The target is a bacterial DUF5615 domain-containing protein.

Target sequence: MKLLLEMNLSPEWGPVLATVGWQAIHWSTVGKATAADTEIMAWAKASGYIVFTNDLDFGALLHATGAHAPSVIQIRGEDIRTASAGMVVISALQAALQDLAAGALVTIDPRKMRISMLPLRPTSL

Starting binder sequence: QELSVKAFFIMHRYILEKVEDEGMSREEKKEELRKKLKKNGISDKQIELTIKNFDAFADILKRELQ

The predicted pose of the binder on its target:
Amino acid sequence: MKLLLEMNLSPEWGPVLATVGWQAIHWSTVGKATAADTEIMAWAKASGYIVFTNDLDFGALLHATGAHAPSVIQIRGEDIRTASAGMVVISALQAALQDLAAGALVTIDPRKMRISMLPLRPTSL
Amino acid sequence: QELSVKAFFIMHRYILEKVEDEGMSREEKKEELRKKLKKNGISDKQIELTIKNFDAFADILKRELQ
Repeated sequence: MKLLLEMNLSPEWGPVLATVGWQAIHWSTVGKATAADTEIMAWAKASGYIVFTNDLDFGALLHATGAHAPSVIQIRGEDIRTASAGMVVISALQAALQDLAAGALVTIDPRKMRISMLPLRPTSL
Repeated sequence: QELSVKAFFIMHRYILEKVEDEGMSREEKKEELRKKLKKNGISDKQIELTIKNFDAFADILKRELQ
């Protein structure tokens, strides 16, 4: 399972996640810091990455497009440092491993987790 | 070699509680952590892997708390 850390997340998440077997890269090693969320999502889909973000816009893009990929894990809260959020994120990854592999939006609030299978709306047209 | 999630949680919580504790050396903290891991049923192989990661994680948390 491969994680893409978007620009709002510390690169320190990489070593932390690797300790428990999650391969992660930070977007700063891939593209421009000013890249649009749509560019990040397209790259993650094409490259087989799960997007790790604290930004609501990635979930909104999944809703708007009805996409089946990429999976997104979205942490909500004011303190998204590994010291504060490390255990809750790793718990969520462990609990949602199969859903993230199949296509899901996983939202982590400090005390609860929600899993919505993709697509978030019907792909009609 | 990867840590189990259980070993990781025990280490992470321990480091958070102890990273500012100047009354214990790092070696004393590691020895206390070994006992906690053993008490929680963590295998000897996983205990030593945890201890090998201790300094790196302590340094990460210290940088974040600046």

All the structures and shifts in binding described here are computational predictions, not experimental observations.

The first step is R63L, in the binder's third helix, where R63 forms a salt bridge with E12 of the target. With this change, the predicted affinity of the binder for the target falls. The variant cannot be placed reliably on the target, so there are no leucine contacts to inspect. The likely cost is the charge pair, which a neutral side chain cannot make. The starting design remains the parent, the one on which the next change is made.

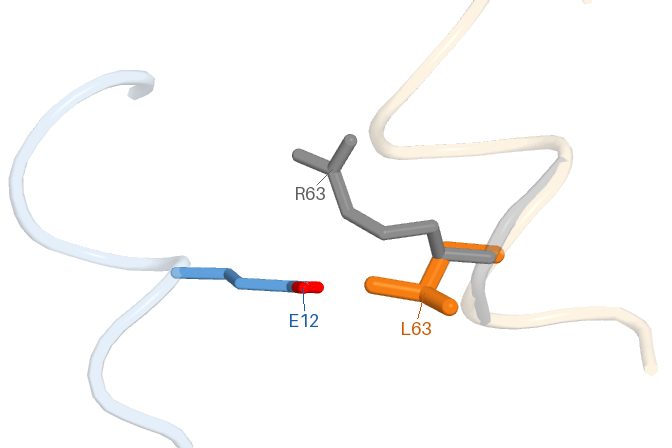
R63L beside target E12, with the old side chain in gray, the new one in orange and target residues in blue. Here and below, any dashes link polar atoms that lie close in one sampled model; the text follows the consensus of the predictions, so the two can differ.

Two residues back along the same helix, L61F replaces a leucine that rests against target A83. The change leaves the binder's modelled hold on the target tighter than the parent's. F61 lies against the same alanine, so the gain probably comes from fit: alanine protrudes very little, and a broad ring may cover the surface around it better than leucine does. L61F is carried forward.

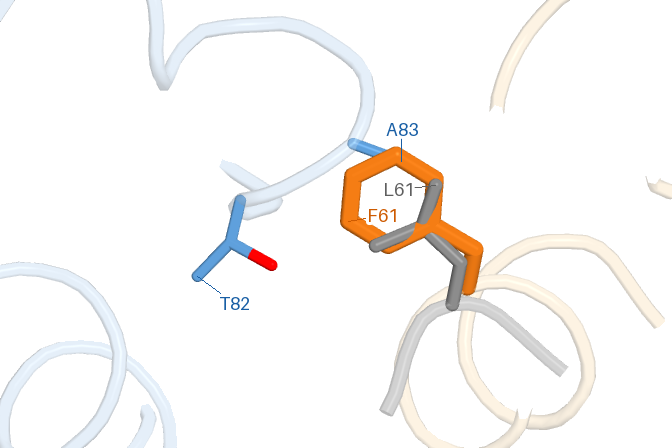
L61F, shown with target residues T82 and A83.

In the binder's first helix, F8 sits against a nonpolar patch made by target V16, V20 and I90. This step tries F8R, and binding drops sharply, according to the model. No dependable bound arrangement emerges. Presumably the patch loses its aromatic cover and is offered a charge instead, which is costly to take out of water when these hydrocarbon side chains cannot pair with it. The parent keeps F8.

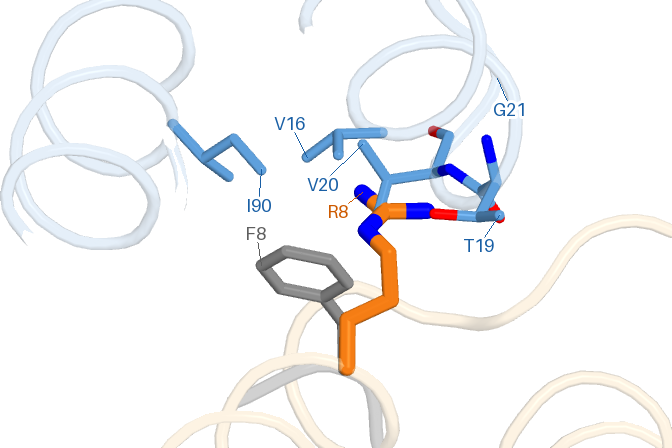
F8R laid onto the parent's pose, among target V16, T19, V20, G21 and I90.

I60K puts a lysine where the binder's isoleucine leans on target E12. The predicted interaction loses a great deal of strength against the parent, and the variant's position on the target is uncertain. Lysine near glutamate looks reasonable on paper, but being near a charged residue does not guarantee a salt bridge. The isoleucine may be supplying compact nonpolar packing that a flexible, charged chain cannot reproduce. I60 stays.

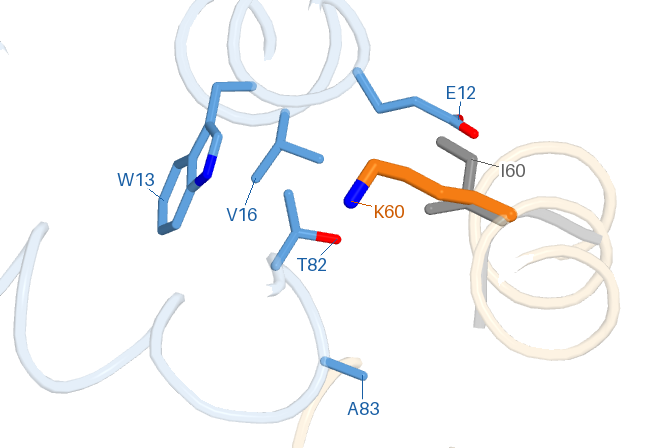
I60K superimposed on the parent's pose, with target E12, W13, V16, T82 and A83.

Next is L3N, in the loop near the binder's N terminus. L3 touches target T19, and the two residues are also hydrogen-bonded backbone to backbone. With asparagine here, the computed affinity falls steeply, and the model gives no trustworthy picture of the complex. Asparagine has the same backbone groups as leucine, so the fault probably starts with its polar side chain, which may pack too poorly to hold the loop in place. The change is dropped.

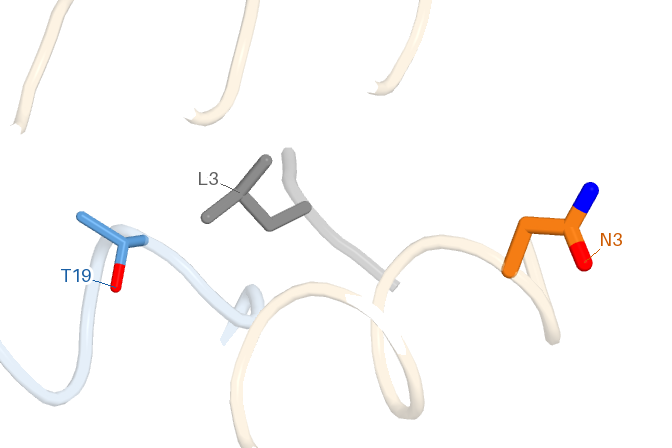
L3N overlaid on the parent's pose, next to target T19.

At the same position, L3V puts a smaller, branched side chain in place of the leucine that meets target T19. This leaves the predicted hold on the target about as it was. V3 preserves both the backbone hydrogen bond and the packing against T19, which suggests that the full length of leucine is unnecessary and a shorter nonpolar group will serve. With nothing gained, the parent retains L3.

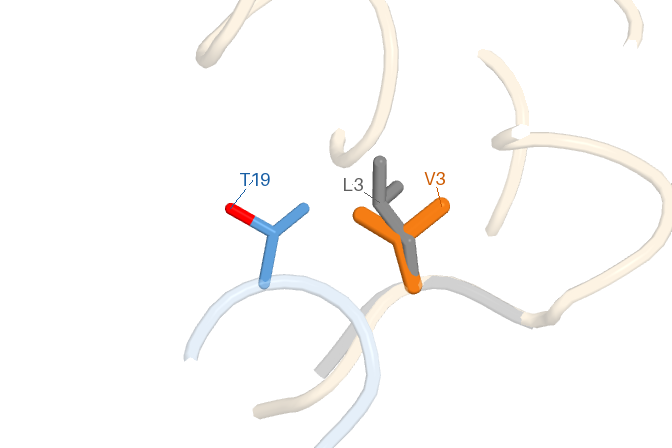
L3V alongside target T19.

L3Q swaps that same leucine, with its packing and backbone bond to target T19, for glutamine. Binding to the target drops heavily in the model, and the variant finds no well-defined placement. Glutamine reaches further than asparagine yet also does badly. Taken together, the substitutions here point to polarity as more important than size: leucine and valine are accepted, and the amides are not. L3 again stays.

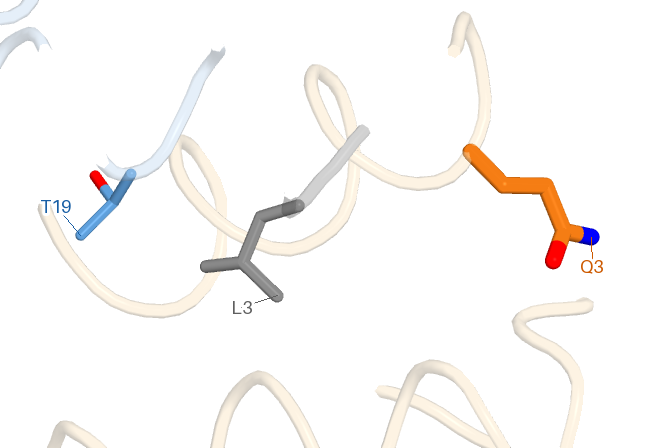
L3Q placed on the parent's pose, with target T19 drawn.

One residue earlier, E2A trims a binder glutamate that lies against target V20 and G21. The modelled interaction gains strength over the parent. A2 still touches V20 but no longer reaches G21, so the improvement is not a matter of added contact. One plausible reading is that the glutamate holds an unpaired charge near a nonpolar surface, and alanine removes that penalty while keeping a methyl group by the valine. E2A joins L61F in the parent.

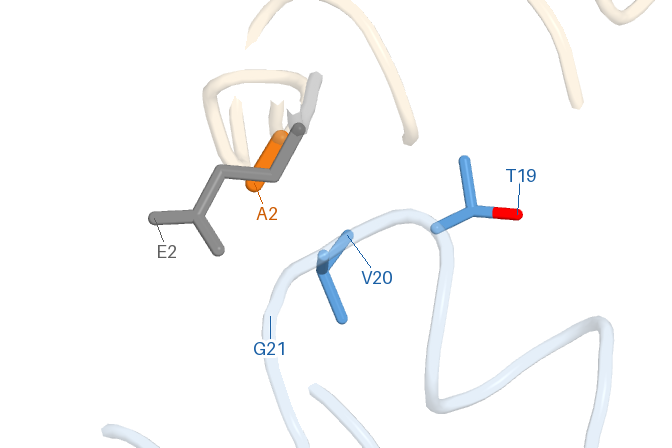
E2A near target T19, V20 and G21.

Back in the third helix, F61I exchanges the ring that covers target A83 for isoleucine. With this change, the predicted affinity falls a long way. I61 still contacts A83, so the contacts alone do not account for the loss. Since phenylalanine outperforms both leucine and isoleucine here, the site seems to reward the reach or flat face of the ring beyond simple hydrophobicity. Isoleucine's branching next to the backbone may also sit less comfortably in the helix. F61 is retained.

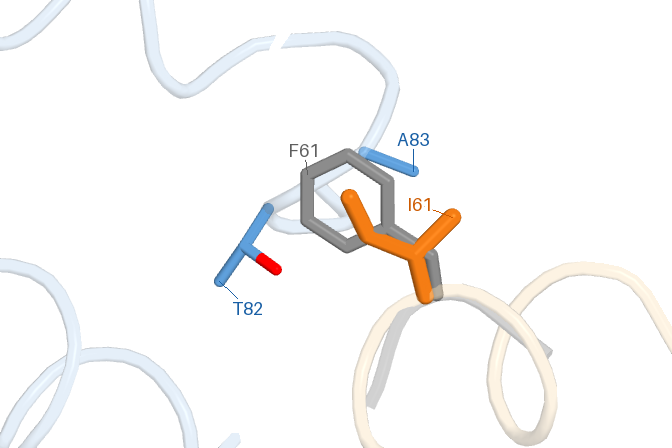
F61I with target T82 and A83.

The next step combines I60V and F61G, shortening the neighbouring binder residues that meet target E12 and A83, respectively. The pair leaves the computed hold far looser than the parent's, with no reliable geometry for the complex. Both changes remove nonpolar bulk, and glycine also tends to destabilize a helix. Loss of the ring is a natural suspect given the other results at position 61, but neither change is tested alone, so the blame cannot be divided. Neither is kept.

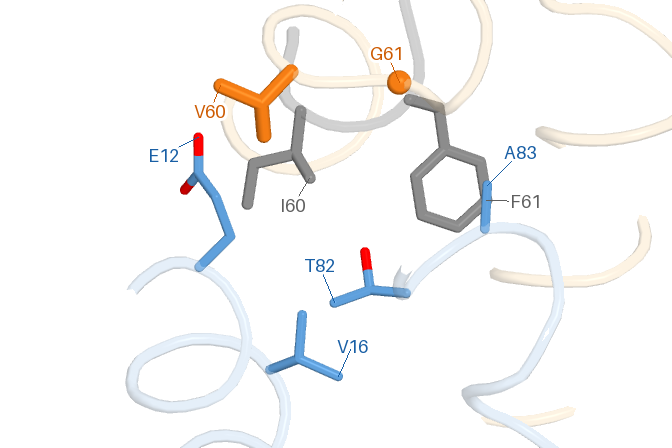
I60V and F61G laid onto the parent's pose, with target E12, V16, T82 and A83.

F9R and R63E also come together. In the parent, F9 lies across target M87, I90 and S91, while R63 pairs with target E12. Binding drops for this variant, by the model's estimate. R9 makes a hydrogen bond to S91 but gives up the packing on M87 and I90, and E63 has no persistent contact with the target. A polar bond seems poor compensation for losing both a nonpolar contact and a salt bridge, and E63 may also be repelled by E12. Either change could be responsible, and both are set aside.

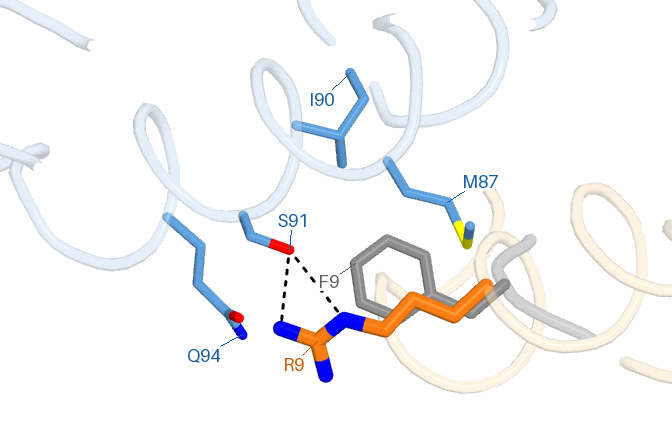
F9R, shown with target M87, I90, S91 and Q94.

F8W enlarges the binder ring that sits on target V16, V20 and I90. The variant's predicted interaction is much weaker than the parent's. Yet W8 keeps those partners, reaches target G86 and M87 as well, and forms a hydrogen bond to T19. Nearby, binder H12 gains a hydrogen bond to the backbone of target A83, while binder F9 loses touch with target S91. These mostly added contacts do not explain the result. The larger ring may crowd a site that phenylalanine already fills, and F8 stays.

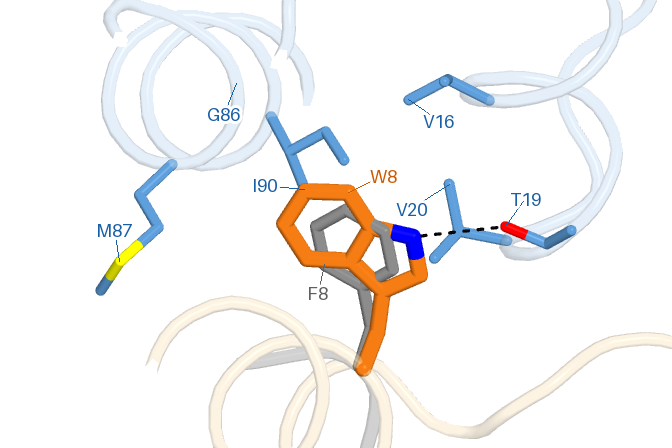
F8W among target V16, T19, V20, G86, M87 and I90.

In the third helix, F57L replaces a ring that rests on target V16 and T19. With leucine here, the modelled affinity rises. L57 itself only grazes T19, but binder N53 now packs against that threonine, and binder L16 recovers a contact with target A83 seen in the starting design. The benefit may therefore be indirect, with a smaller side chain letting the surrounding helices settle more closely onto the target. F57L passes into the parent.

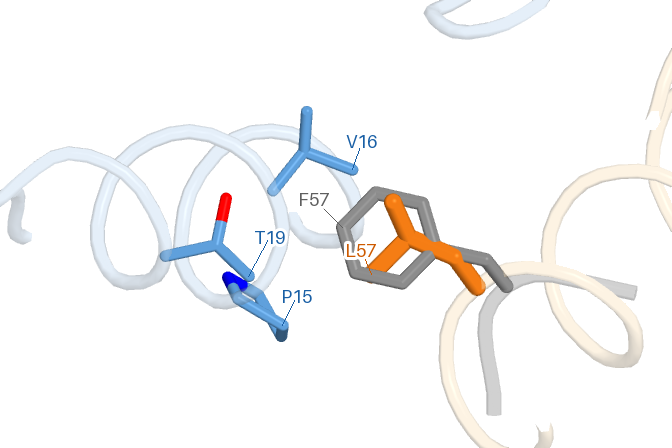
F57L beside target P15, V16 and T19.

Near the binder's C terminus, L65W alters a leucine that, in the current parent, touches target A83. The change leaves the predicted hold on the target looser. W65 loses the A83 contact and merely brushes target R81. The indole is probably too bulky for the place leucine occupies, and it finds little to pack against instead. The parent keeps L65.

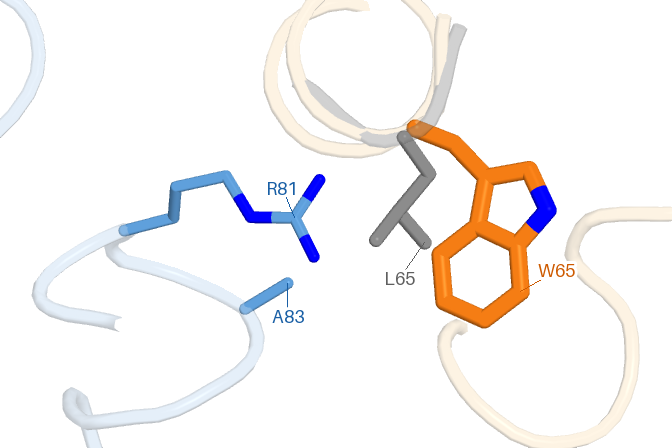
L65W with target R81 and A83.

N53R replaces the binder asparagine that now sits against target T19. Binding to the target drops markedly in the prediction. R53 makes only glancing contact with target A18 and T19, and forms no salt bridge. A compact side chain seems to suit this spot, whereas arginine brings length and a charge with no partner on the target. N53 is retained.

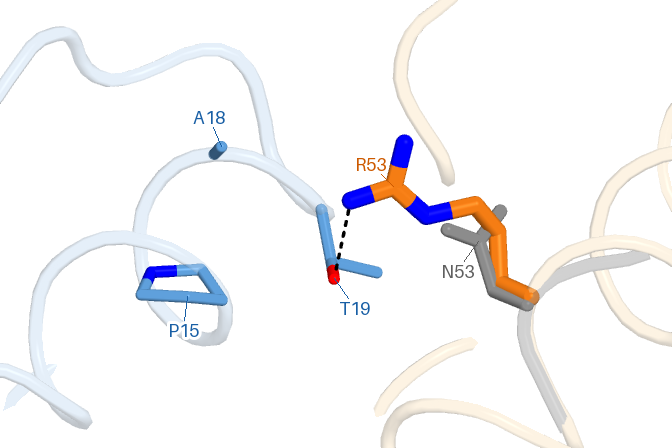
N53R near target P15, A18 and T19.

H12Y and A56L are made together, in the binder's first and third helices. H12 forms a hydrogen bond to the backbone of target T82 and lies against A83 and M87, while A56 has no lasting contact with the target. The computed interaction of this variant gains strength over the parent. Y12 hydrogen-bonds to the backbone of target T82, A83 and G86, and packs against those residues and M87. L56 reaches target P15, and the neighbouring binder L57 now meets target V16. Tyrosine plausibly suits this stretch by offering a ring to its nonpolar parts and a hydroxyl to its backbone, while leucine extends the nonpolar contact to the proline. Their separate contributions are unknown, and both are carried forward.

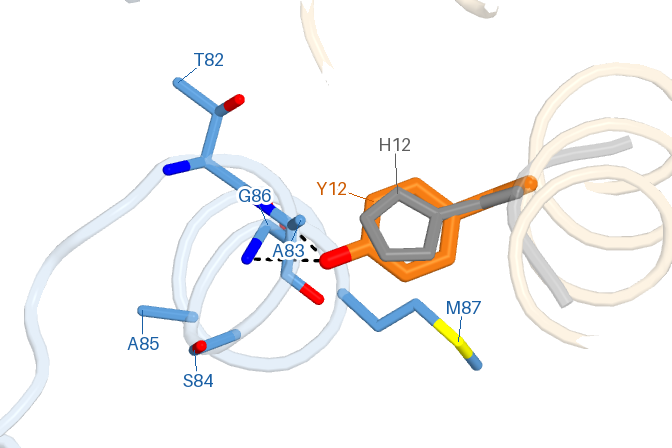
H12Y with target T82, A83, S84, A85, G86 and M87.

The highest-ranked design of the series carries E2A, H12Y, A56L, F57L and L61F, and is predicted to bind far better than the starting binder.

Its sequence: QALSVKAFFIMYRYILEKVEDEGMSREEKKEELRKKLKKNGISDKQIELTIKNFDLLADIFKRELQ

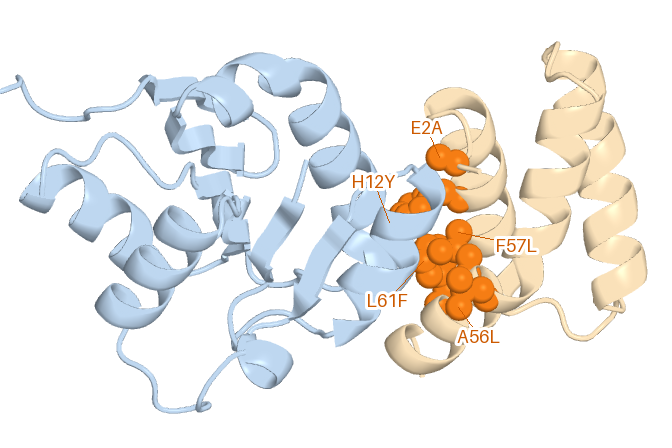
The whole final complex, with the target in pale blue, the binder in pale orange and the side chains that differ from the start as orange spheres.

Against this target, the predictions favor a largely nonpolar binding face with carefully sized side chains and a few specific polar links. On the binder's first helix, that means phenylalanine at position 8, over target V16, T19, V20 and I90, where both arginine and tryptophan do much worse. Binder F9 continues that surface over target M87 and I90, and tyrosine at 12, favored in combination with leucine at 56, engages the target backbone at T82, A83 and G86. In the binder's N-terminal loop, alanine is preferred to glutamate at 2, and leucine or valine at 3 supports the backbone bond to target T19, while asparagine and glutamine there are best avoided.

On the third helix, the predictions favor asparagine over arginine at 53, leucine over phenylalanine at 57, isoleucine over lysine at 60, and leucine over tryptophan at 65. Position 61 does best with phenylalanine against target T82 and A83, and position 63 with an arginine paired to target E12. Binder E64, hydrogen-bonded to the target's R81 to A83 stretch, and the packing residues V5, R13 and L16 also belong to the modelled interface, though no alternatives to them are tested. The main things to avoid are charged or polar groups in place of nonpolar packing, loss of the E12 salt bridge, and extra bulk where a side chain already fits.